Mutating a nanobody against a bacterial antitoxin

The target is an addiction module antitoxin from Pseudomonadota.

Target sequence: MNEPLLDYDPASALRDPQAIALFMADAFETGDAGYIAKALGVVARAKGMTELAHETGLSREQLYRSFSEKGNPTLKTLLAVMRALGLDMTARVHGAS

Starting nanobody, numbered sequentially rather than by an antibody scheme: QVQLQESGGGLVQAGGSLRLSCAASGTENQISVKGWYRQAPGKEREFVAAISNKGNTRYADSVKGRFTISRDNAKNTVYLQMNSLKPEDTAVYYCAVLLFFGRPGGNANYWGQGTQVTVSS

Computed backbone of the complex, before any changes:
Amino acid sequence: MNEPLLDYDPASALRDPQAIALFMADAFETGDAGYIAKALGVVARAKGMTELAHETGLSREQLYRSFSEKGNPTLKTLLAVMRALGLDMTARVHGAS
Amino acid sequence: QVQLQESGGGLVQAGGSLRLSCAASGTENQISVKGWYRQAPGKEREFVAAISNKGNTRYADSVKGRFTISRDNAKNTVYLQMNSLKPEDTAVYYCAVLLFFGRPGGNANYWGQGTQVTVSS
């Protein structure tokens, strides 16, 4: 009987830039603002809310509110958080592929 | 409870192929990133490939063009097709899953026990 080995850092897969990018790509493909905001909240918590608040100049309370399923962050807030998370924003043709 | 069951490892000659499988029960209807990492003796565990629920993929540069990750959502199984294998691909290959539970403190990483891949010259 084989037991899974847990990573000694439970958020290590989300701190892997490849996993973060894939997780967020799926969220963006939904086109659902609430879901996207919540997904960024997941990545932010894995990275560290205290550090993220410092880097963006937002309070931890603002981060939790903005990046919940009912959150509606401004574009400026979204971009600041994405940059702090090591993510770039780009565009591709919708449905063309 | 998430359970990961890896299979498909073994001994193969250079230039050969293997297909790894990872059955990931307990991941149904959850947002997840599933992937493969590997660790050779005396080296750090390194990323190999990953796939999202919607089929977006990423690969380590060292395996691009040779390895293909895929998934069968109906079976909750992730595959790694490894072609053109080289001795430097020799490692223990680990299936890894990150789940998003949609509540505070609910994210978790799960790892399989690993399966040995040995590529002889």

All structures and effects on binding described here are computed predictions, not measurements.

The first variant is V33L+N56I+N109H. In the starting nanobody, Val33 rests against target Ala19, Leu22 and Phe23, Asn56 hydrogen-bonds to target Asp26 and Glu29, and Asn109 bonds to target Ser12 and the Pro10 backbone. Predicted binding is reduced. No reliable complex emerges, but isoleucine cannot make the side-chain hydrogen bonds of Asn56, which may contribute.

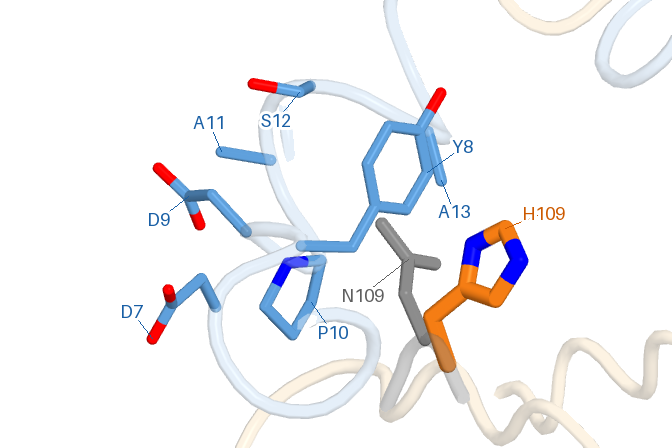
N109H near target Pro10, Ser12 and Ala13, with the old side chain gray, the new one orange and target residues blue. Each close-up shows one of several predicted models, with close polar atoms joined by dashes; the text counts only contacts that most of the models share.

L98Q+G102R+N109G changes Asn109 again, along with Leu98, which touches target Leu14, and Gly102, whose backbone bonds to target Lys38. It scores below the parent sequence. Its placement is uncertain, though glutamine may suit the nonpolar contact less well than leucine.

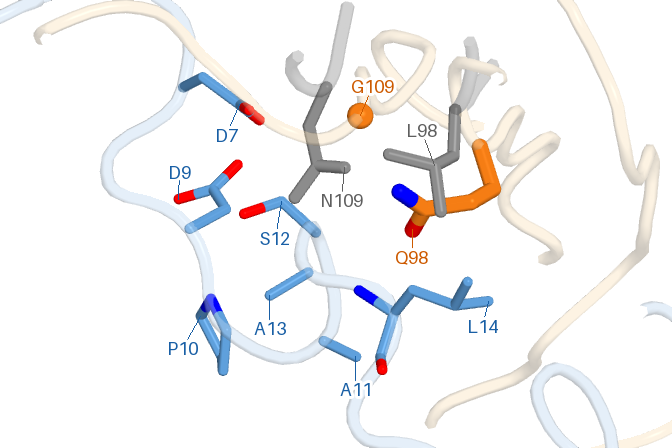
N109G and L98Q near target Pro10, Ser12, Ala13 and Leu14.

S52G+F100Y replaces Ser52, hydrogen-bonded to target Asp26, and Phe100, which lies against target Phe23 and Val42. The pair is predicted to be damaging. There is no dependable structure to inspect, but loss of the serine hydroxyl is a plausible cause.

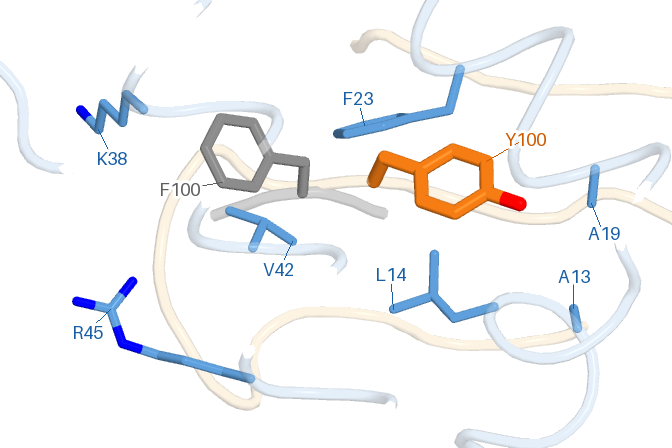
F100Y near target Phe23 and Val42.

In K54R+A108S, the original Lys54 lies along target Asp26 and Glu29, while Ala108 has no persistent contact. Predicted binding is greatly improved, and this becomes the parent sequence. Arg54 keeps a backbone bond to target Asp26 and adds a salt bridge to Glu29, while binder Phe101 gains contacts with target Phe23, Tyr35 and Lys38. Arginine's broad, charged tip pairs well with carboxylates and probably helps, although neither mutation is tested alone.

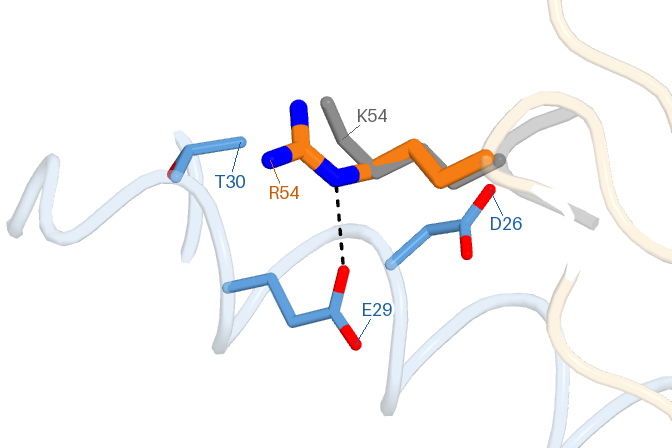
K54R beside target Asp26, Glu29 and Thr30.

S52E+R58Y+F101E alters Ser52, Phe101 and Arg58, the last of which hydrogen-bonds to target Gln18 and touches Ala21 and Leu22. The variant is far inferior by the score and cannot be placed with confidence. Glu52 would put negative charge beside target Asp26, and Glu101 would bring it to a largely nonpolar patch, both likely costs.

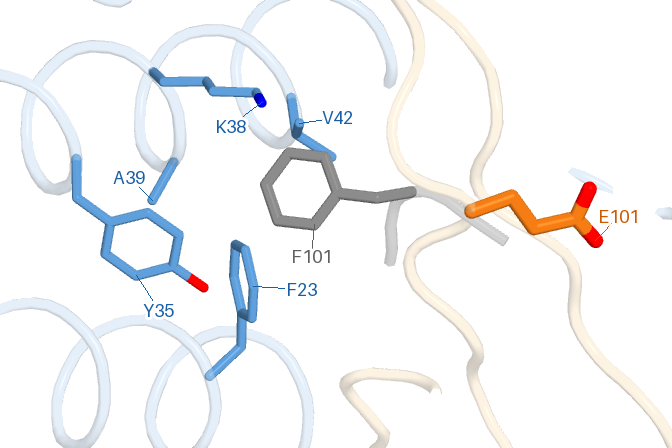
F101E, laid onto the earlier design's pose, near target Phe23, Tyr35 and Lys38.

Next comes V33I+L98Y+N107V. Val33 meets target Ala19, Leu22 and Phe23, Leu98 now touches target Ala13, and Asn107 only grazes target Val42 and Ala46. This variant scores above the parent sequence and replaces it. Ile33 keeps the same partners, Tyr98 extends to target Ala19 and hydrogen-bonds to Asp16, and Val107 makes only light contacts. The larger side chains at 33 and 98 may fill the interface more completely.

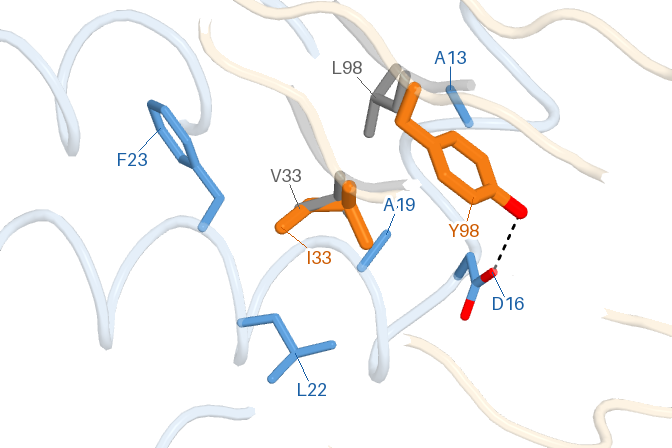
V33I and L98Y with target Asp16, Ala19, Leu22 and Phe23.

I31L+Y98N+Y110E exchanges that new tyrosine, together with Ile31, which touches target Phe23 and Tyr35, and Tyr110, which brushes target Leu5 and Leu6. Predicted binding is sharply reduced. Asn98 still bonds to target Asp16 but loses Ala13, Leu31 loses target Tyr35, and Glu110 finds no lasting partner. Keeping the hydrogen bond apparently does not compensate for lost packing.

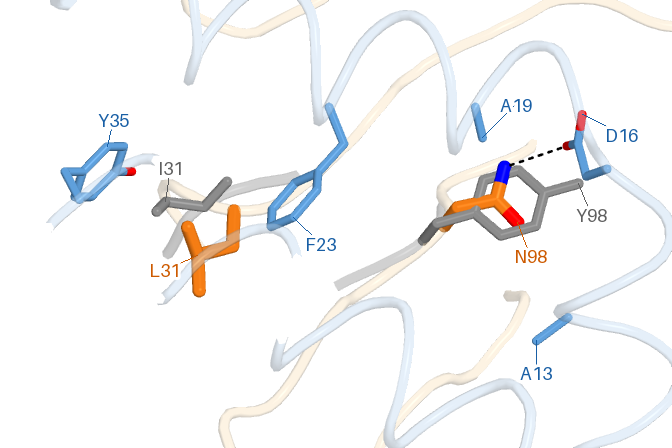
Y98N and I31L with target Ala13, Asp16, Phe23 and Tyr35.

I33F+S108Y+N109I changes Ile33, on the target helix at Ala19, Leu22 and Phe23, as well as Ser108, near target Tyr8, and Asn109, against target Ala13. The result is far inferior by the score. Phe33 and Ile109 keep those partners and Tyr108 rests on target Tyr8, but hydrogen bonds from Asn53 to target Asp26 and from Tyr98 to target Asp16 disappear. The bulky ring at 33 may displace its neighbors.

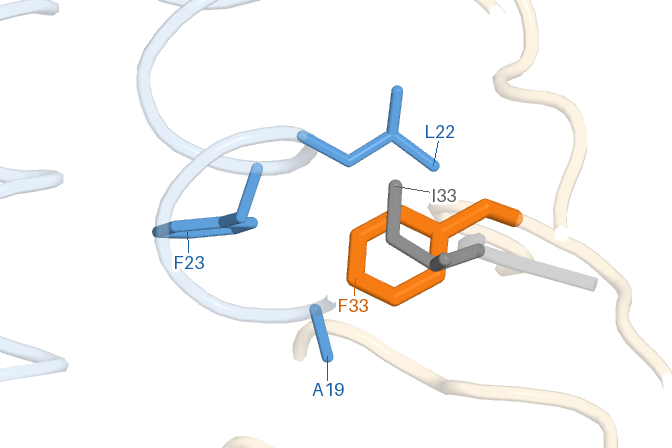
I33F against target Ala19, Leu22 and Phe23.

R54Y+N56R+F100V replaces Arg54 and Asn56, which engage target Asp26 and Glu29, and Phe100, which touches target Phe23. It is predicted to be severely damaging, and no trustworthy binding geometry results. One inference is that an arginine at 56 cannot stand in for the original polar network, though the smaller Val100 could also be responsible.

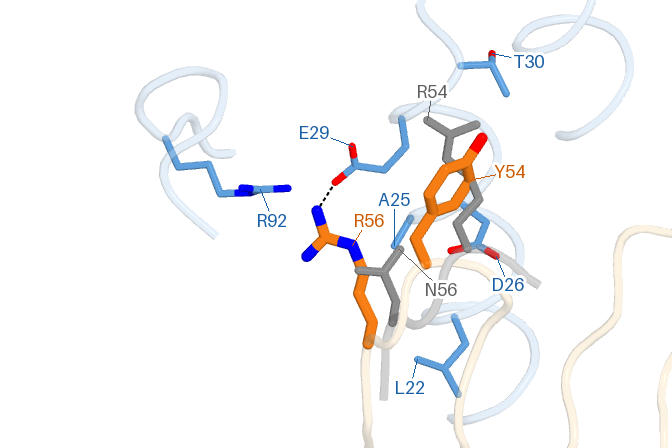
N56R and R54Y near target Asp26 and Glu29.

I33F+A50Y+S108L enlarges Ile33 and Ala50, which respectively press on and skim target Leu22, and Ser108, near target Tyr8. It scores far below the parent sequence. The complex is too uncertain to read, but crowding around target Leu22 would fit both variants containing Phe33.

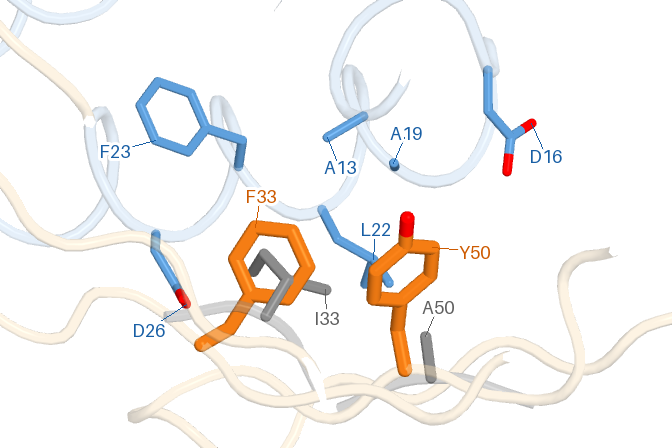
I33F and A50Y near target Ala19, Leu22 and Phe23.

I31L+A50V+N53I revisits Ile31 and Ala50 and changes Asn53, whose backbone bonds to target Asp26. Predicted binding is greatly reduced. Leu31 retains target Phe23 and Tyr35 and Val50 reaches target Leu22, but Ile53 loses the hydrogen bond, and binder Phe101 leaves target Phe23 and Tyr35. A branched side chain at 53 may reshape the loop, showing how even a backbone bond could depend on sequence.

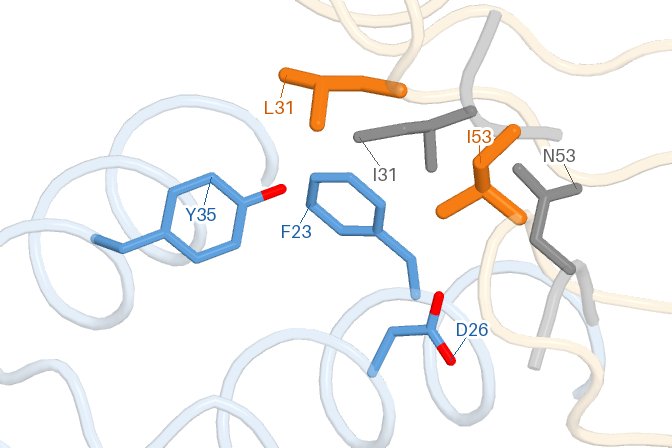
I31L and N53I with target Phe23, Asp26 and Tyr35.

F100Y+G105N+N109V involves Phe100 on target Phe23, Gly105 with no regular partner, and Asn109 on target Ala13. The combination is predicted to be advantageous and is carried forward. Tyr100 stays on target Phe23, Asn105 brushes target Val42 and Arg45, and both Val109 and Tyr98 now meet target Leu14. Better nonpolar packing there is a likely explanation. F100Y also appeared in the lower-scoring variant with S52G, which adds to the suspicion on that glycine.

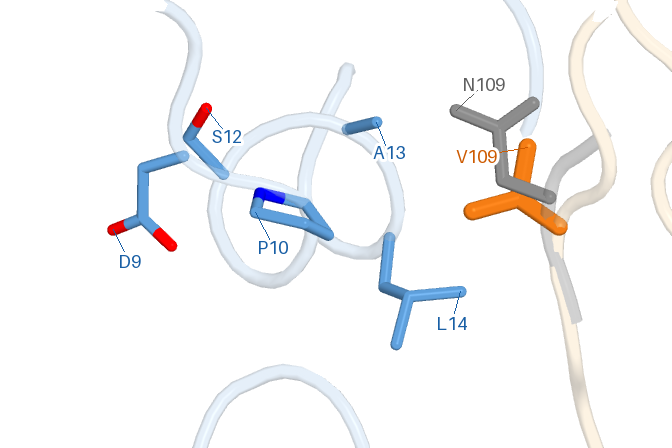
N109V near target Ala13 and Leu14.

Y98L+G106S restores leucine in place of Tyr98, which spans target Ala13, Leu14 and Ala19 and bonds to the Ala13 backbone, and changes Gly106, close to target Val42. The variant is inferior by the score. Leu98 loses the hydrogen bond and target Ala19, while Ser106 makes no stable contact. Tyrosine's combination of reach and a hydroxyl seems useful here.

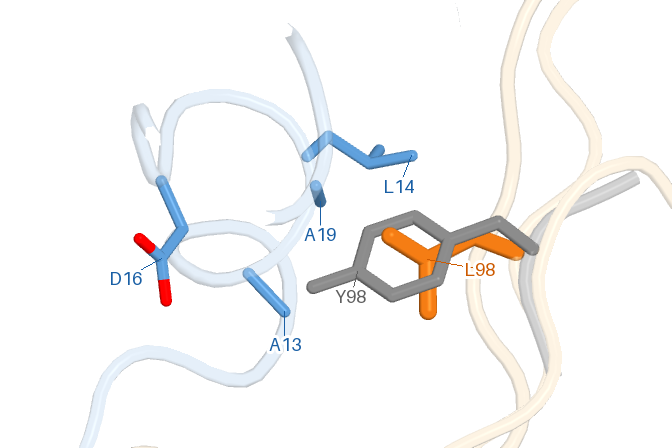
Y98L with target Ala13, Leu14 and Ala19.

I31V+R54S+Y110N shortens Ile31, on target Phe23, Arg54, salt-bridged to target Glu29, and the now unengaged Tyr110. It scores far below the parent sequence. Val31 keeps its contact and Asn110 remains free, whereas Ser54 bonds to target Asp26 but no longer reaches Glu29. That lost reach and charge are the likeliest cause.

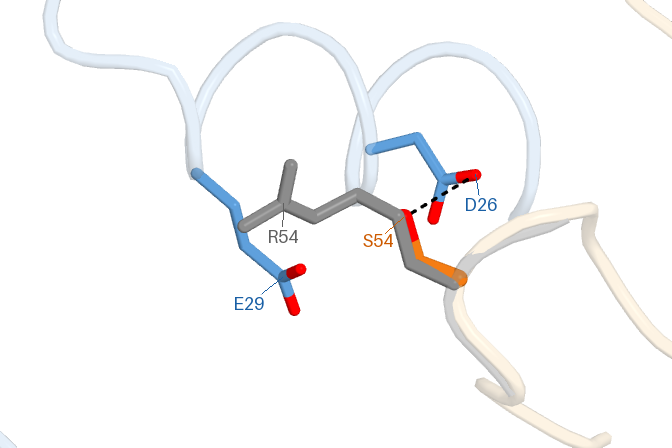
R54S beside target Asp26 and Glu29.

R58W+Y100I+S108L replaces Arg58, bonded to target Gln18, Tyr100, on target Phe23, and Ser108, at the edge of target Leu14. Predicted binding is strongly reduced, and the binder's position is unresolved. Losing either the arginine's hydrogen bond or the ring at 100 could matter, as earlier variants also suggest.

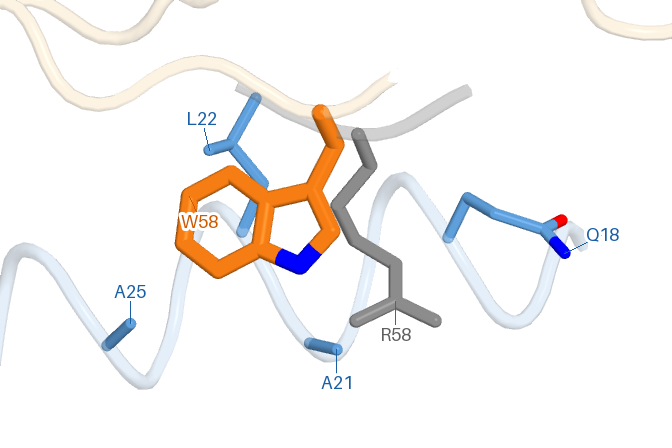
R58W near target Gln18, Ala21 and Leu22.

I31Q+F101Y+G106S changes Ile31 on target Phe23, Gly106 near target Val42, and Phe101, which covers target Phe23, Tyr35, Lys38, Ala39 and Val42. The variant is superior by the score and becomes the parent sequence. The binder shifts: Gln31 and Ser106 make only glancing contacts and Tyr101 has no steady one, while Arg103 settles on target Tyr35 and forms a salt bridge to Asp32. The mutated residues' own contacts do not explain the gain, which may come from the rearrangement.

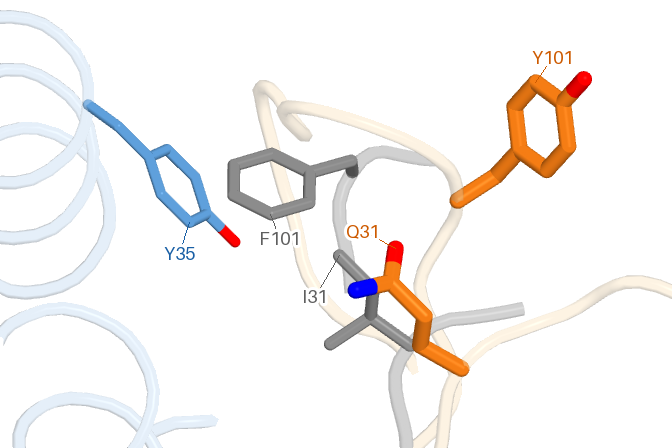
F101Y and I31Q near target Tyr35, with the earlier binder laid onto this variant's pose.

R54K+N56H+N105G alters Arg54 and Asn56, both at target Asp26 and Glu29, and Asn105, now bonded to target Lys38 and Arg45. It is predicted to be damaging. Lys54 matches the contacts of Arg54, which in this parent sequence no longer shows a salt bridge. His56 touches target Ala25 and keeps the Glu29 bond but loses Asp26, Gly105 loses target Lys38, and Arg103 parts from target Asp32, Tyr35 and Glu69. The thinner polar network probably accounts for the decline.

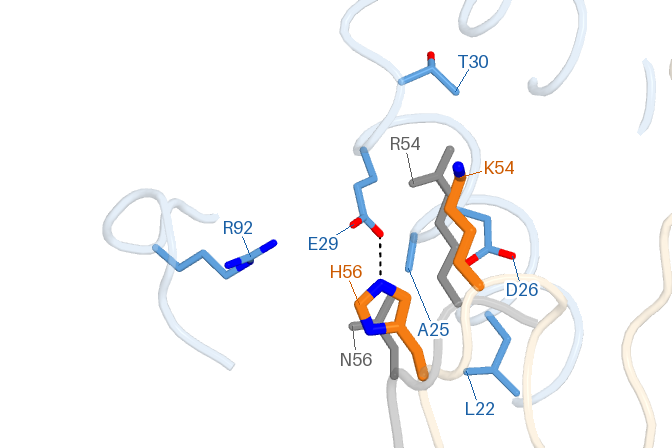
N56H and R54K with target Ala25, Asp26 and Glu29.

The best design overall is therefore the one reached with I31Q+F101Y+G106S, which also carries K54R+A108S, V33I+L98Y+N107V and F100Y+G105N+N109V. It scores far above the starting nanobody, and its interface is predicted with confidence.

Final sequence: QVQLQESGGGLVQAGGSLRLSCAASGTENQQSIKGWYRQAPGKEREFVAAISNRGNTRYADSVKGRFTISRDNAKNTVYLQMNSLKPEDTAVYYCAVYLYYGRPNSVSVYWGQGTQVTVSS

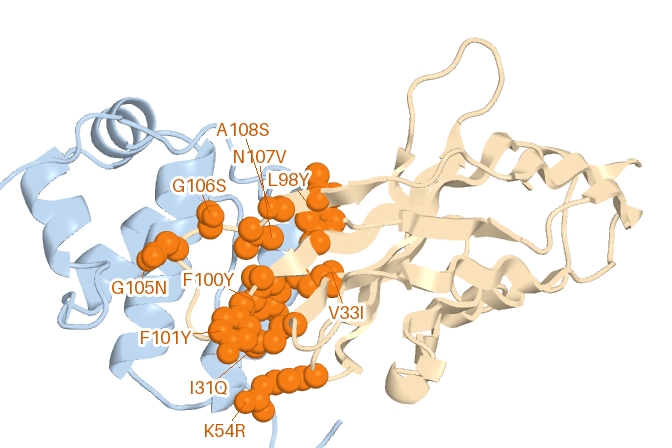
The final complex, with the target pale blue, the binder pale orange and side chains that differ from the start as orange spheres.

For this target, the predictions favor polar partners for its acidic Asp26 and Glu29: binder Ser52, the Asn53 backbone, a long, positive Arg54 and Asn56. Nearby, binder Arg58 and Tyr37 hydrogen-bond to target Gln18 and Asp16, respectively. The target's nonpolar surface of Ala13, Leu14, Ala19, Leu22 and Phe23 is best matched by a medium aliphatic residue at binder position 33, tyrosine at 98, an aromatic ring at 100 and valines at 107 and 109. In the final arrangement, binder Arg103 and Pro104 cover target Tyr35, while Arg103 and Asn105 supply polar bonds to target Asp32, Lys38, Arg45 and Glu69.

The predictions disfavor large rings at binder positions 33, 50 and 58, negative charge at 52 or 101, smaller side chains at 54, 98 and 100, and changes that break hydrogen bonds to target Asp26. Because every variant combines mutations, each of these preferences remains an inference.